Researcher: The target is a bacterial C-type lysozyme inhibitor domain-containing protein: MSISMLTGMVIFASGTVAAKEAYDGKSNFICATQGVMACVDGAICSKGQARDFDMPDFMMVDFKGKVIRAFYDGDKEATSPIKYMESSGSQLILQGVENNHGWSLAVHRESGRMNVGVSGSEVSFSLFGACQVL

The starting antibody Fv, numbered sequentially along each chain: VH: QVKLVQSGAEVKKPGASVKVSCKASGYTFTKYLIAWVRQAPGQGLEWIGEIDPSNGYTNYAQKFQGRATMTADTSTSTVYMELSSLRSEDTAVYYCARRGRFLGESEVWGQGTTVTVSS VL: DIQMTQSPSSLSASVGDRVTITCQASQDIFLVLNWYQQKPGKAPKLLIYYAYALESGVPSRFSGSGSGTDYTFTISSLQPEDIATYYCQQENRRPWTFGGGTKVEIK

Co-folded model of the target and the binder:
Amino acid sequence: MSISMLTGMVIFASGTVAAKEAYDGKSNFICATQGVMACVDGAICSKGQARDFDMPDFMMVDFKGKVIRAFYDGDKEATSPIKYMESSGSQLILQGVENNHGWSLAVHRESGRMNVGVSGSEVSFSLFGACQVL
Amino acid sequence: QVKLVQSGAEVKKPGASVKVSCKASGYTFTKYLIAWVRQAPGQGLEWIGEIDPSNGYTNYAQKFQGRATMTADTSTSTVYMELSSLRSEDTAVYYCARRGRFLGESEVWGQGTTVTVSS
Amino acid sequence: DIQMTQSPSSLSASVGDRVTITCQASQDIFLVLNWYQQKPGKAPKLLIYYAYALESGVPSRFSGSGSGTDYTFTISSLQPEDIATYYCQQENRRPWTFGGGTKVEIK
Repeated sequence: MSISMLTGMVIFASGTVAAKEAYDGKSNFICATQGVMACVDGAICSKGQARDFDMPDFMMVDFKGKVIRAFYDGDKEATSPIKYMESSGSQLILQGVENNHGWSLAVHRESGRMNVGVSGSEVSFSLFGACQVL
Repeated sequence: QVKLVQSGAEVKKPGASVKVSCKASGYTFTKYLIAWVRQAPGQGLEWIGEIDPSNGYTNYAQKFQGRATMTADTSTSTVYMELSSLRSEDTAVYYCARRGRFLGESEVWGQGTTVTVSS
Repeated sequence: DIQMTQSPSSLSASVGDRVTITCQASQDIFLVLNWYQQKPGKAPKLLIYYAYALESGVPSRFSGSGSGTDYTFTISSLQPEDIATYYCQQENRRPWTFGGGTKVEIK
């Protein structure tokens, strides 16, 4: 099933496709960013949308390629290697490093809701959204 | 250790084109963006555009659409910026700069390339 | 395009003085604002990013603040080596745009 990526519109089916074993560390999935919080200097924060912070609107987890494939406003794409995966418990957790910043993606295995933390020494980001199995 | 080394000064006539190179070293070339910024004599800074070397995707300021062309050669870790239909007001120092997806410690600038457009 | 209005265009101050430069964006830029220092004949040098964060190796006398459309750059105690032109730049929306610059001189 192909997923249509439309600027400014997120179309998700329920994260319950195949109900069993979704987000199992083997089946590819795509996540949509629904909001971003950026924080600097320990406490000064700004809330906005993905494009306000040059963050991806969509992230596809490509297990065969072992990368996160990010899709930005204006059809820009980038990849980041997945360096660590933890699949025990209620969440699938993926981690990596990009441009000297650590990222951690967590997807709730039943609901498909997701959170991404991006950590640098001076600036951090939290991305919130939901995923759908491909 | 991260370095951007630009090609030398150019003198051009109006209507010609110029192609400035920016050779990167000391890092994984395809993991960072390269931006181009210029500065006319006695003037401020002006962003021209950027290129993602990993896929060749570019963004140009509207003012330079149709005249500026950026390309990347991953085999030589070099970015090129070509500006066509030169005018005297294109006389400037042209800088390349490495840009990460997140601001801060990953920013590195080339030494600049003086382009003079005179009849 | 987002217009950046920087003031003053130039200033003159004594060593040890507090120097303040302001930048106003034509719309909210969500803290995505940089401050650069440029000395004659040299490439610009990033001092502050995301309005508040000091780049590695930048002295603590430099600081930034602000939110929304209004941002401020401060040198708490001006030093002779701080003679330069300072620029703000937004990176919220392409094209990235710079302020007009502030030339800082010692009296």

All structures and binding effects here are computed, not measured.

Take H:N55D, with H: marking the heavy chain, L: the light chain and no prefix the target. This CDR-H2 asparagine hydrogen-bonds to the backbone of E77. Is the mutant predicted to weaken or strengthen the association?

Modeller: Weaken it. Aspartate forms a salt bridge with K76 but loses the E77 bond, probably because it has no side-chain donor. The backbone hydrogen bonds from H:K31 and H:R101 to N99 also disappear. The starting design remains the reference.

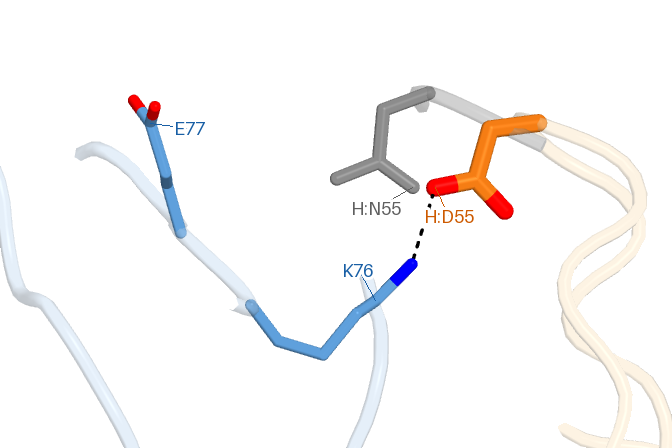
H:N55D beside K76 and E77, with the old side chain gray, the new one orange and target residues blue. Throughout, dashed lines are the polar contacts of just the one model drawn; the description keeps to bonds found in a majority of the models.

Researcher: L:Y52, in CDR-L2, lies against V40, D41 and I44. Is L:Y52R harmful or helpful?

Modeller: Very harmful, the prediction suggests. No reliable binding arrangement emerges. Despite the nearby aspartate, V40 and I44 may suit an aromatic ring better than a flexible, charged side chain.

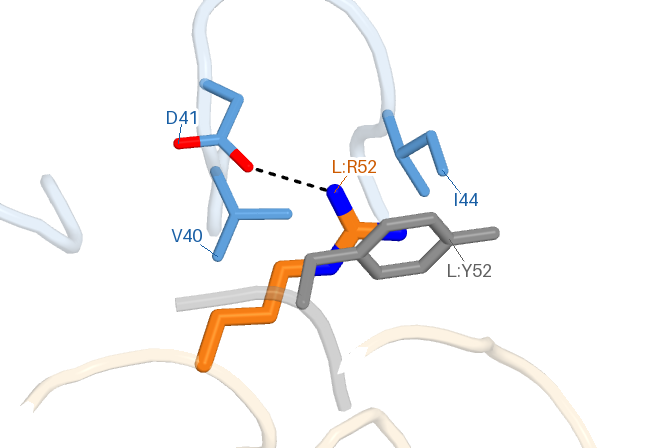
L:Y52R with V40, D41 and I44.

Researcher: L:V32, in CDR-L1, only grazes D52 and F53. True or false: with L:V32I, predicted binding falls below the reference.

Modeller: False; it is about the same. The larger isoleucine rests on F53, but the H:N55 bond to E77 and the L:R94 salt bridge with D54 go, perhaps cancelling the benefit. Valine stays.

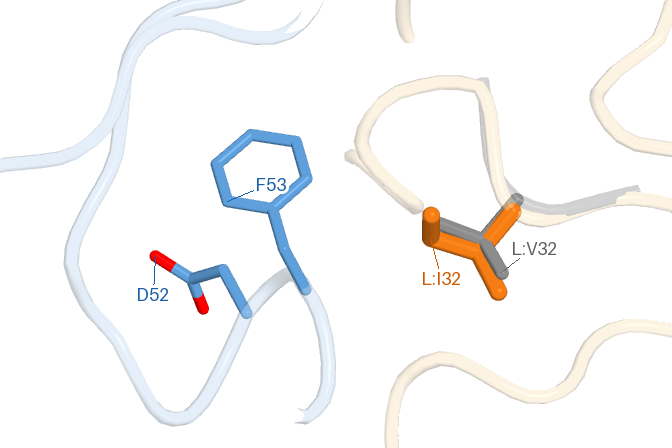
L:V32I with D52 and F53.

Researcher: L:Y50, in CDR-L2, sits against V123 and F125. Should I expect L:Y50H to boost binding?

Modeller: No, expect a steep decline, with the antibody's placement left uncertain. The smaller, more polar histidine probably covers this hydrophobic patch poorly.

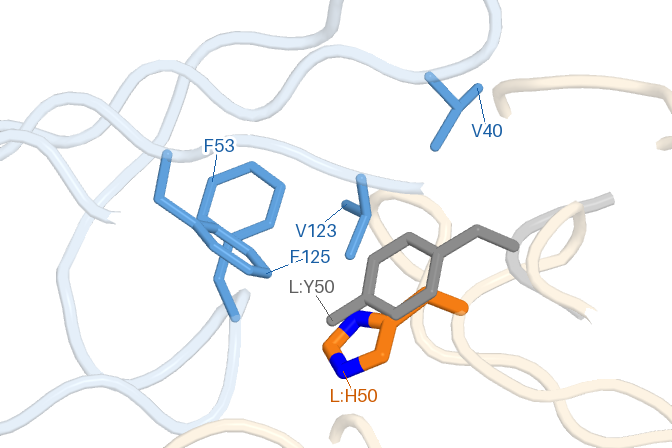
L:Y50H with V40, F53, V123 and F125.

Researcher: L:R94, in CDR-L3, forms a salt bridge with D54 and lies near the like-charged K76. Does L:R94K lose predicted affinity?

Modeller: Yes. Lysine keeps the charge but holds no lasting contact, and heavy-chain contacts with K76, E77 and N99 suffer too. Arginine's reach and broad hydrogen-bonding tip seem to matter.

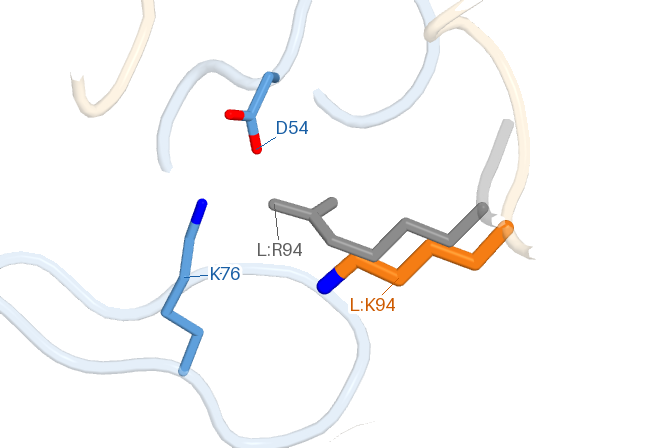
L:R94K with D54 and K76.

Researcher: Its neighbour L:R93 pairs with D52, leans on R51 despite their shared charge, and hydrogen-bonds to the R51 backbone. Is L:R93N modelled to bind more tightly or more loosely?

Modeller: Far more loosely, with no dependable picture of the complex. Short, neutral asparagine presumably replaces neither the salt bridge nor the packing.

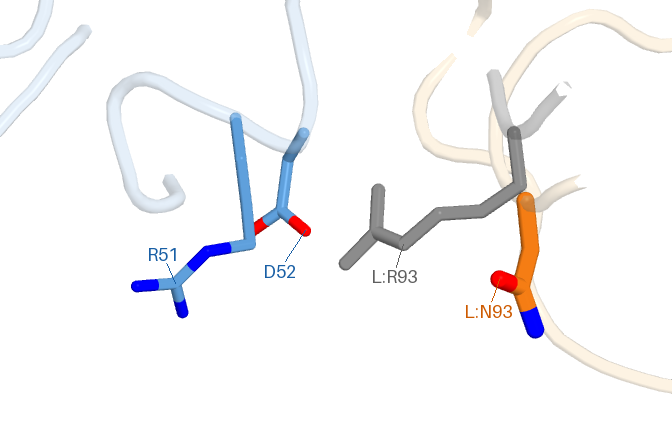
L:R93N with R51 and D52.

Researcher: L:W96, also in CDR-L3, has no consistent contact with the target. Does L:W96F weaken or strengthen the computed association?

Modeller: It strengthens it, and this mutant becomes the reference. Phenylalanine makes no consistent contact either, so the interface offers no explanation. The smaller ring might let nearby loops settle differently.

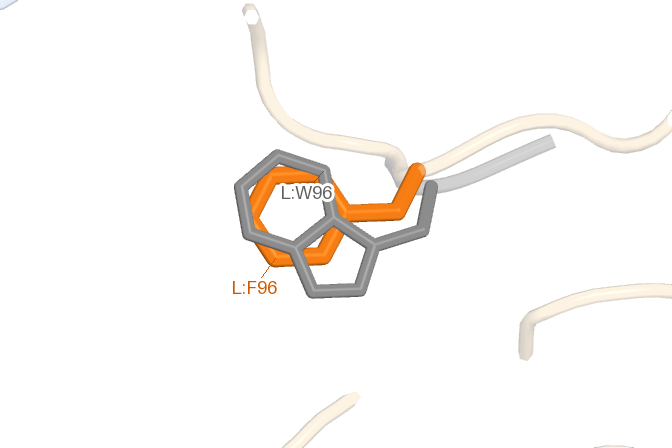
L:W96F, with no target residue close enough to draw.

Researcher: H:L103, in CDR-H3, also lacks a stable target contact. Is H:L103P harmful or helpful?

Modeller: Helpful, by the prediction, so it joins L:W96F in the reference. Proline nestles against V123 and F125, while H:F102 shifts from F125 to E98 and H:E105 reaches N99. Proline plausibly stiffens the loop while presenting a nonpolar ring to that patch.

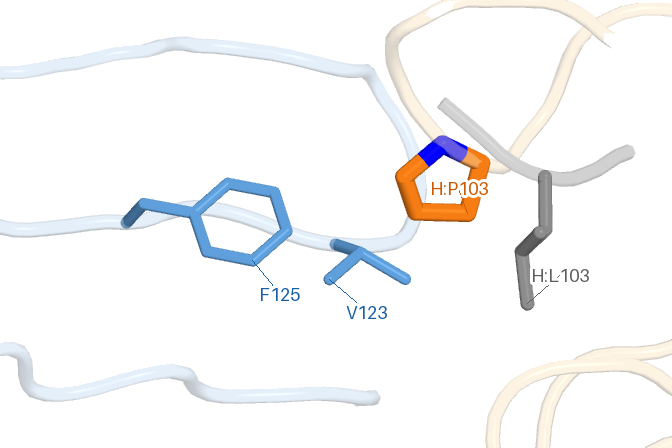
H:L103P with V123 and F125.

Researcher: H:N55 still bonds to the E77 backbone. True or false: on this reference, H:N55D lowers predicted binding.

Modeller: True, and sharply. Both H:D55 and H:D52 form salt bridges with K76, yet the backbone hydrogen bonds involving E77 and N99 vanish again. In both backgrounds, added charge pairing appears a poor trade for them.

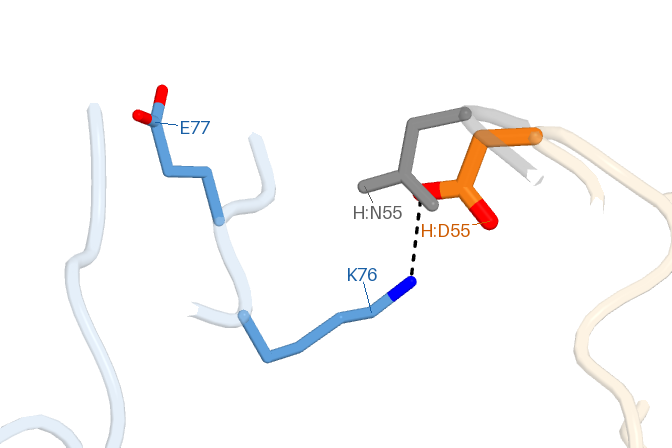
H:N55D with K76 and E77.

Researcher: L:F30, in CDR-L1, lies across K47, G48, D52 and F53. Should I expect a boost from L:F30E?

Modeller: No, expect a large drop; the complex cannot be placed with confidence. Glutamate could in principle pair with K47, but it removes a broad ring and brings negative charge near D52, both likely costs.

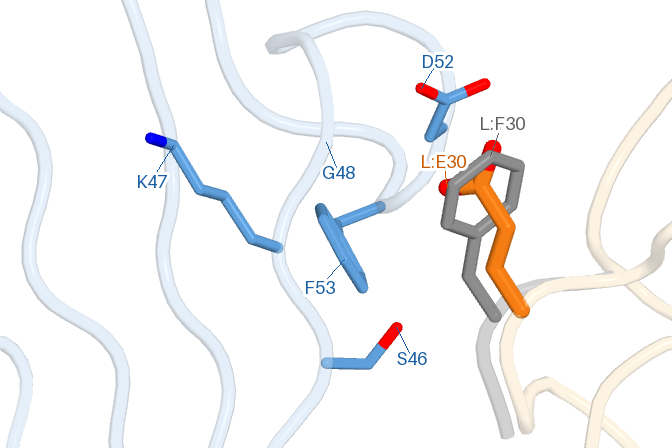
L:F30E, overlaid on the reference's position, with S46, K47, G48, D52 and F53.

Researcher: H:G100, in CDR-H3, just brushes N99. Does H:G100L lose affinity in the model?

Modeller: Yes. Leucine touches N99 and N100, but H:K31 loses its salt bridge with E98 and its bond to N99, and H:Y32 leaves N99. The added bulk seems to displace CDR-H1.

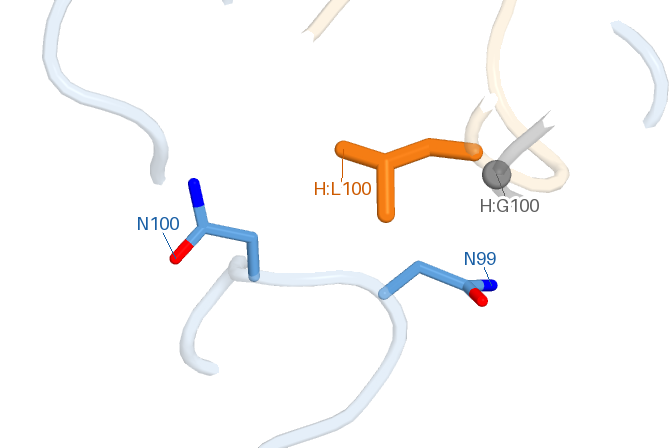
H:G100L with N99 and N100.

Researcher: H:F102, in the same loop, contacts M55, E98, H101 and V118. Is predicted binding tighter or looser with H:F102Y?

Modeller: Much looser. Tyrosine occupies nearly the same site, touching F125 instead of E98, but the H:K31 and H:Y32 contacts with N99 and the H:R99 salt bridge with D54 are lost. A hydroxyl may be costly to bury in this largely nonpolar site.

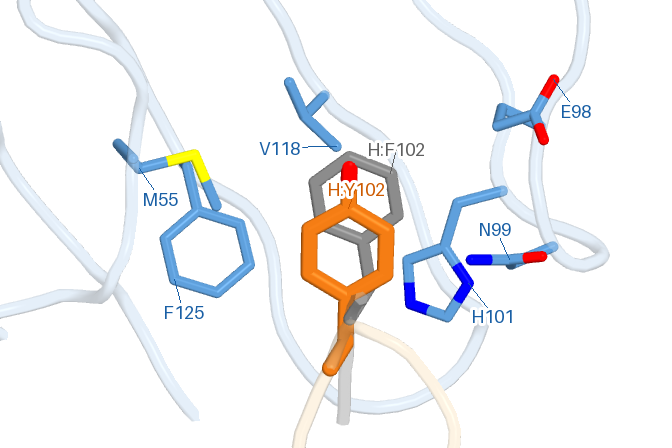
H:F102Y with M55, E98, N99, H101, V118 and F125.

Researcher: L:Y52 now touches V40 and I44. In this background, does L:Y52R weaken or strengthen the association?

Modeller: It is predicted to weaken it, though less drastically than before. Arginine still lies on V40 and I44, while L:V32 loses contact with F53. Its aliphatic stem is probably only a partial substitute for the ring.

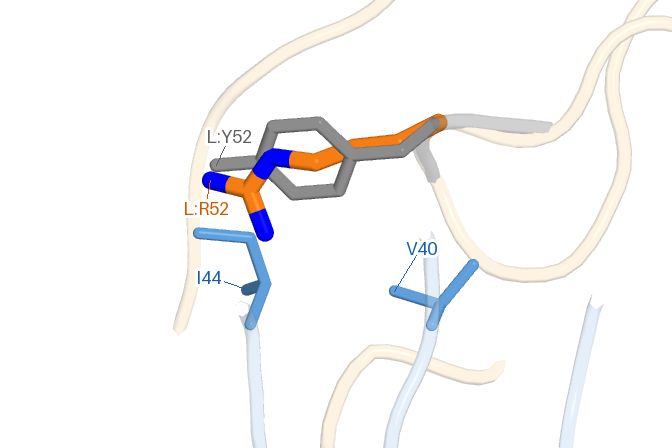
L:Y52R with V40 and I44.

Researcher: L:N92, in CDR-L3, hydrogen-bonds to the backbone of D52. Is L:N92S harmful or helpful?

Modeller: Helpful, according to the model, and it is carried forward. Serine keeps the bond, and L:Y50 gains contact with A38, although H:R99 loses its salt bridge with D54. A shorter donor may allow a closer fit, but the contacts do not settle this.

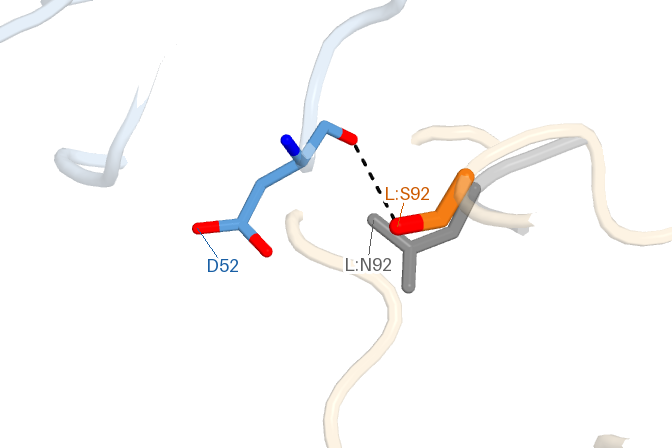
L:N92S with D52.

Researcher: Which design is best overall?

Modeller: The one combining L:W96F, H:L103P and L:N92S. It is predicted to bind far better than the start, with a confidently modelled interface: VH: QVKLVQSGAEVKKPGASVKVSCKASGYTFTKYLIAWVRQAPGQGLEWIGEIDPSNGYTNYAQKFQGRATMTADTSTSTVYMELSSLRSEDTAVYYCARRGRFPGESEVWGQGTTVTVSS VL: DIQMTQSPSSLSASVGDRVTITCQASQDIFLVLNWYQQKPGKAPKLLIYYAYALESGVPSRFSGSGSGTDYTFTISSLQPEDIATYYCQQESRRPFTFGGGTKVEIK

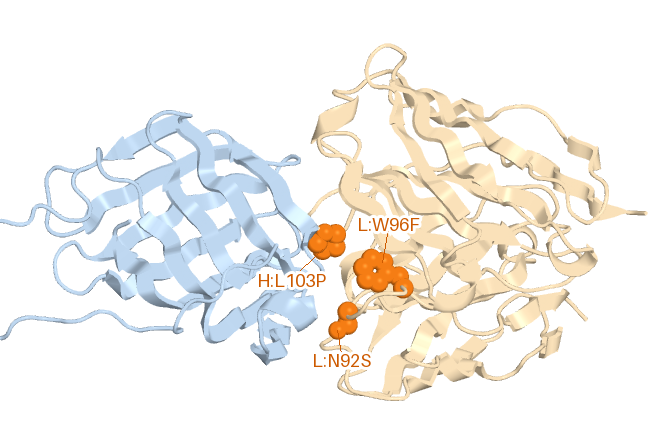
The final complex, target pale blue and binder pale orange, with side chains that differ from the start as orange spheres.

Researcher: What does this target want from a binder?

Modeller: The predictions favor rings on its nonpolar surfaces: L:F30 over G48 and F53, L:Y52 on V40 and I44, L:Y50 and H:P103 on V123 and F125, and H:F102 against M55 and V118. They favor arginines at L:93 and L:94 facing D52 and D54, and neutral hydrogen-bond donors, H:N55 and L:S92, for the backbones of E77 and D52. Away from direct contact, phenylalanine is preferred to tryptophan at L:96.

They argue against making the contacting aromatics charged or more polar, even by a hydroxyl, and against aspartate at H:55 or bulk at H:100. Several mutants with weaker predicted binding gain contacts locally while losing the H:K31 bond to N99, so judge each change across the whole interface.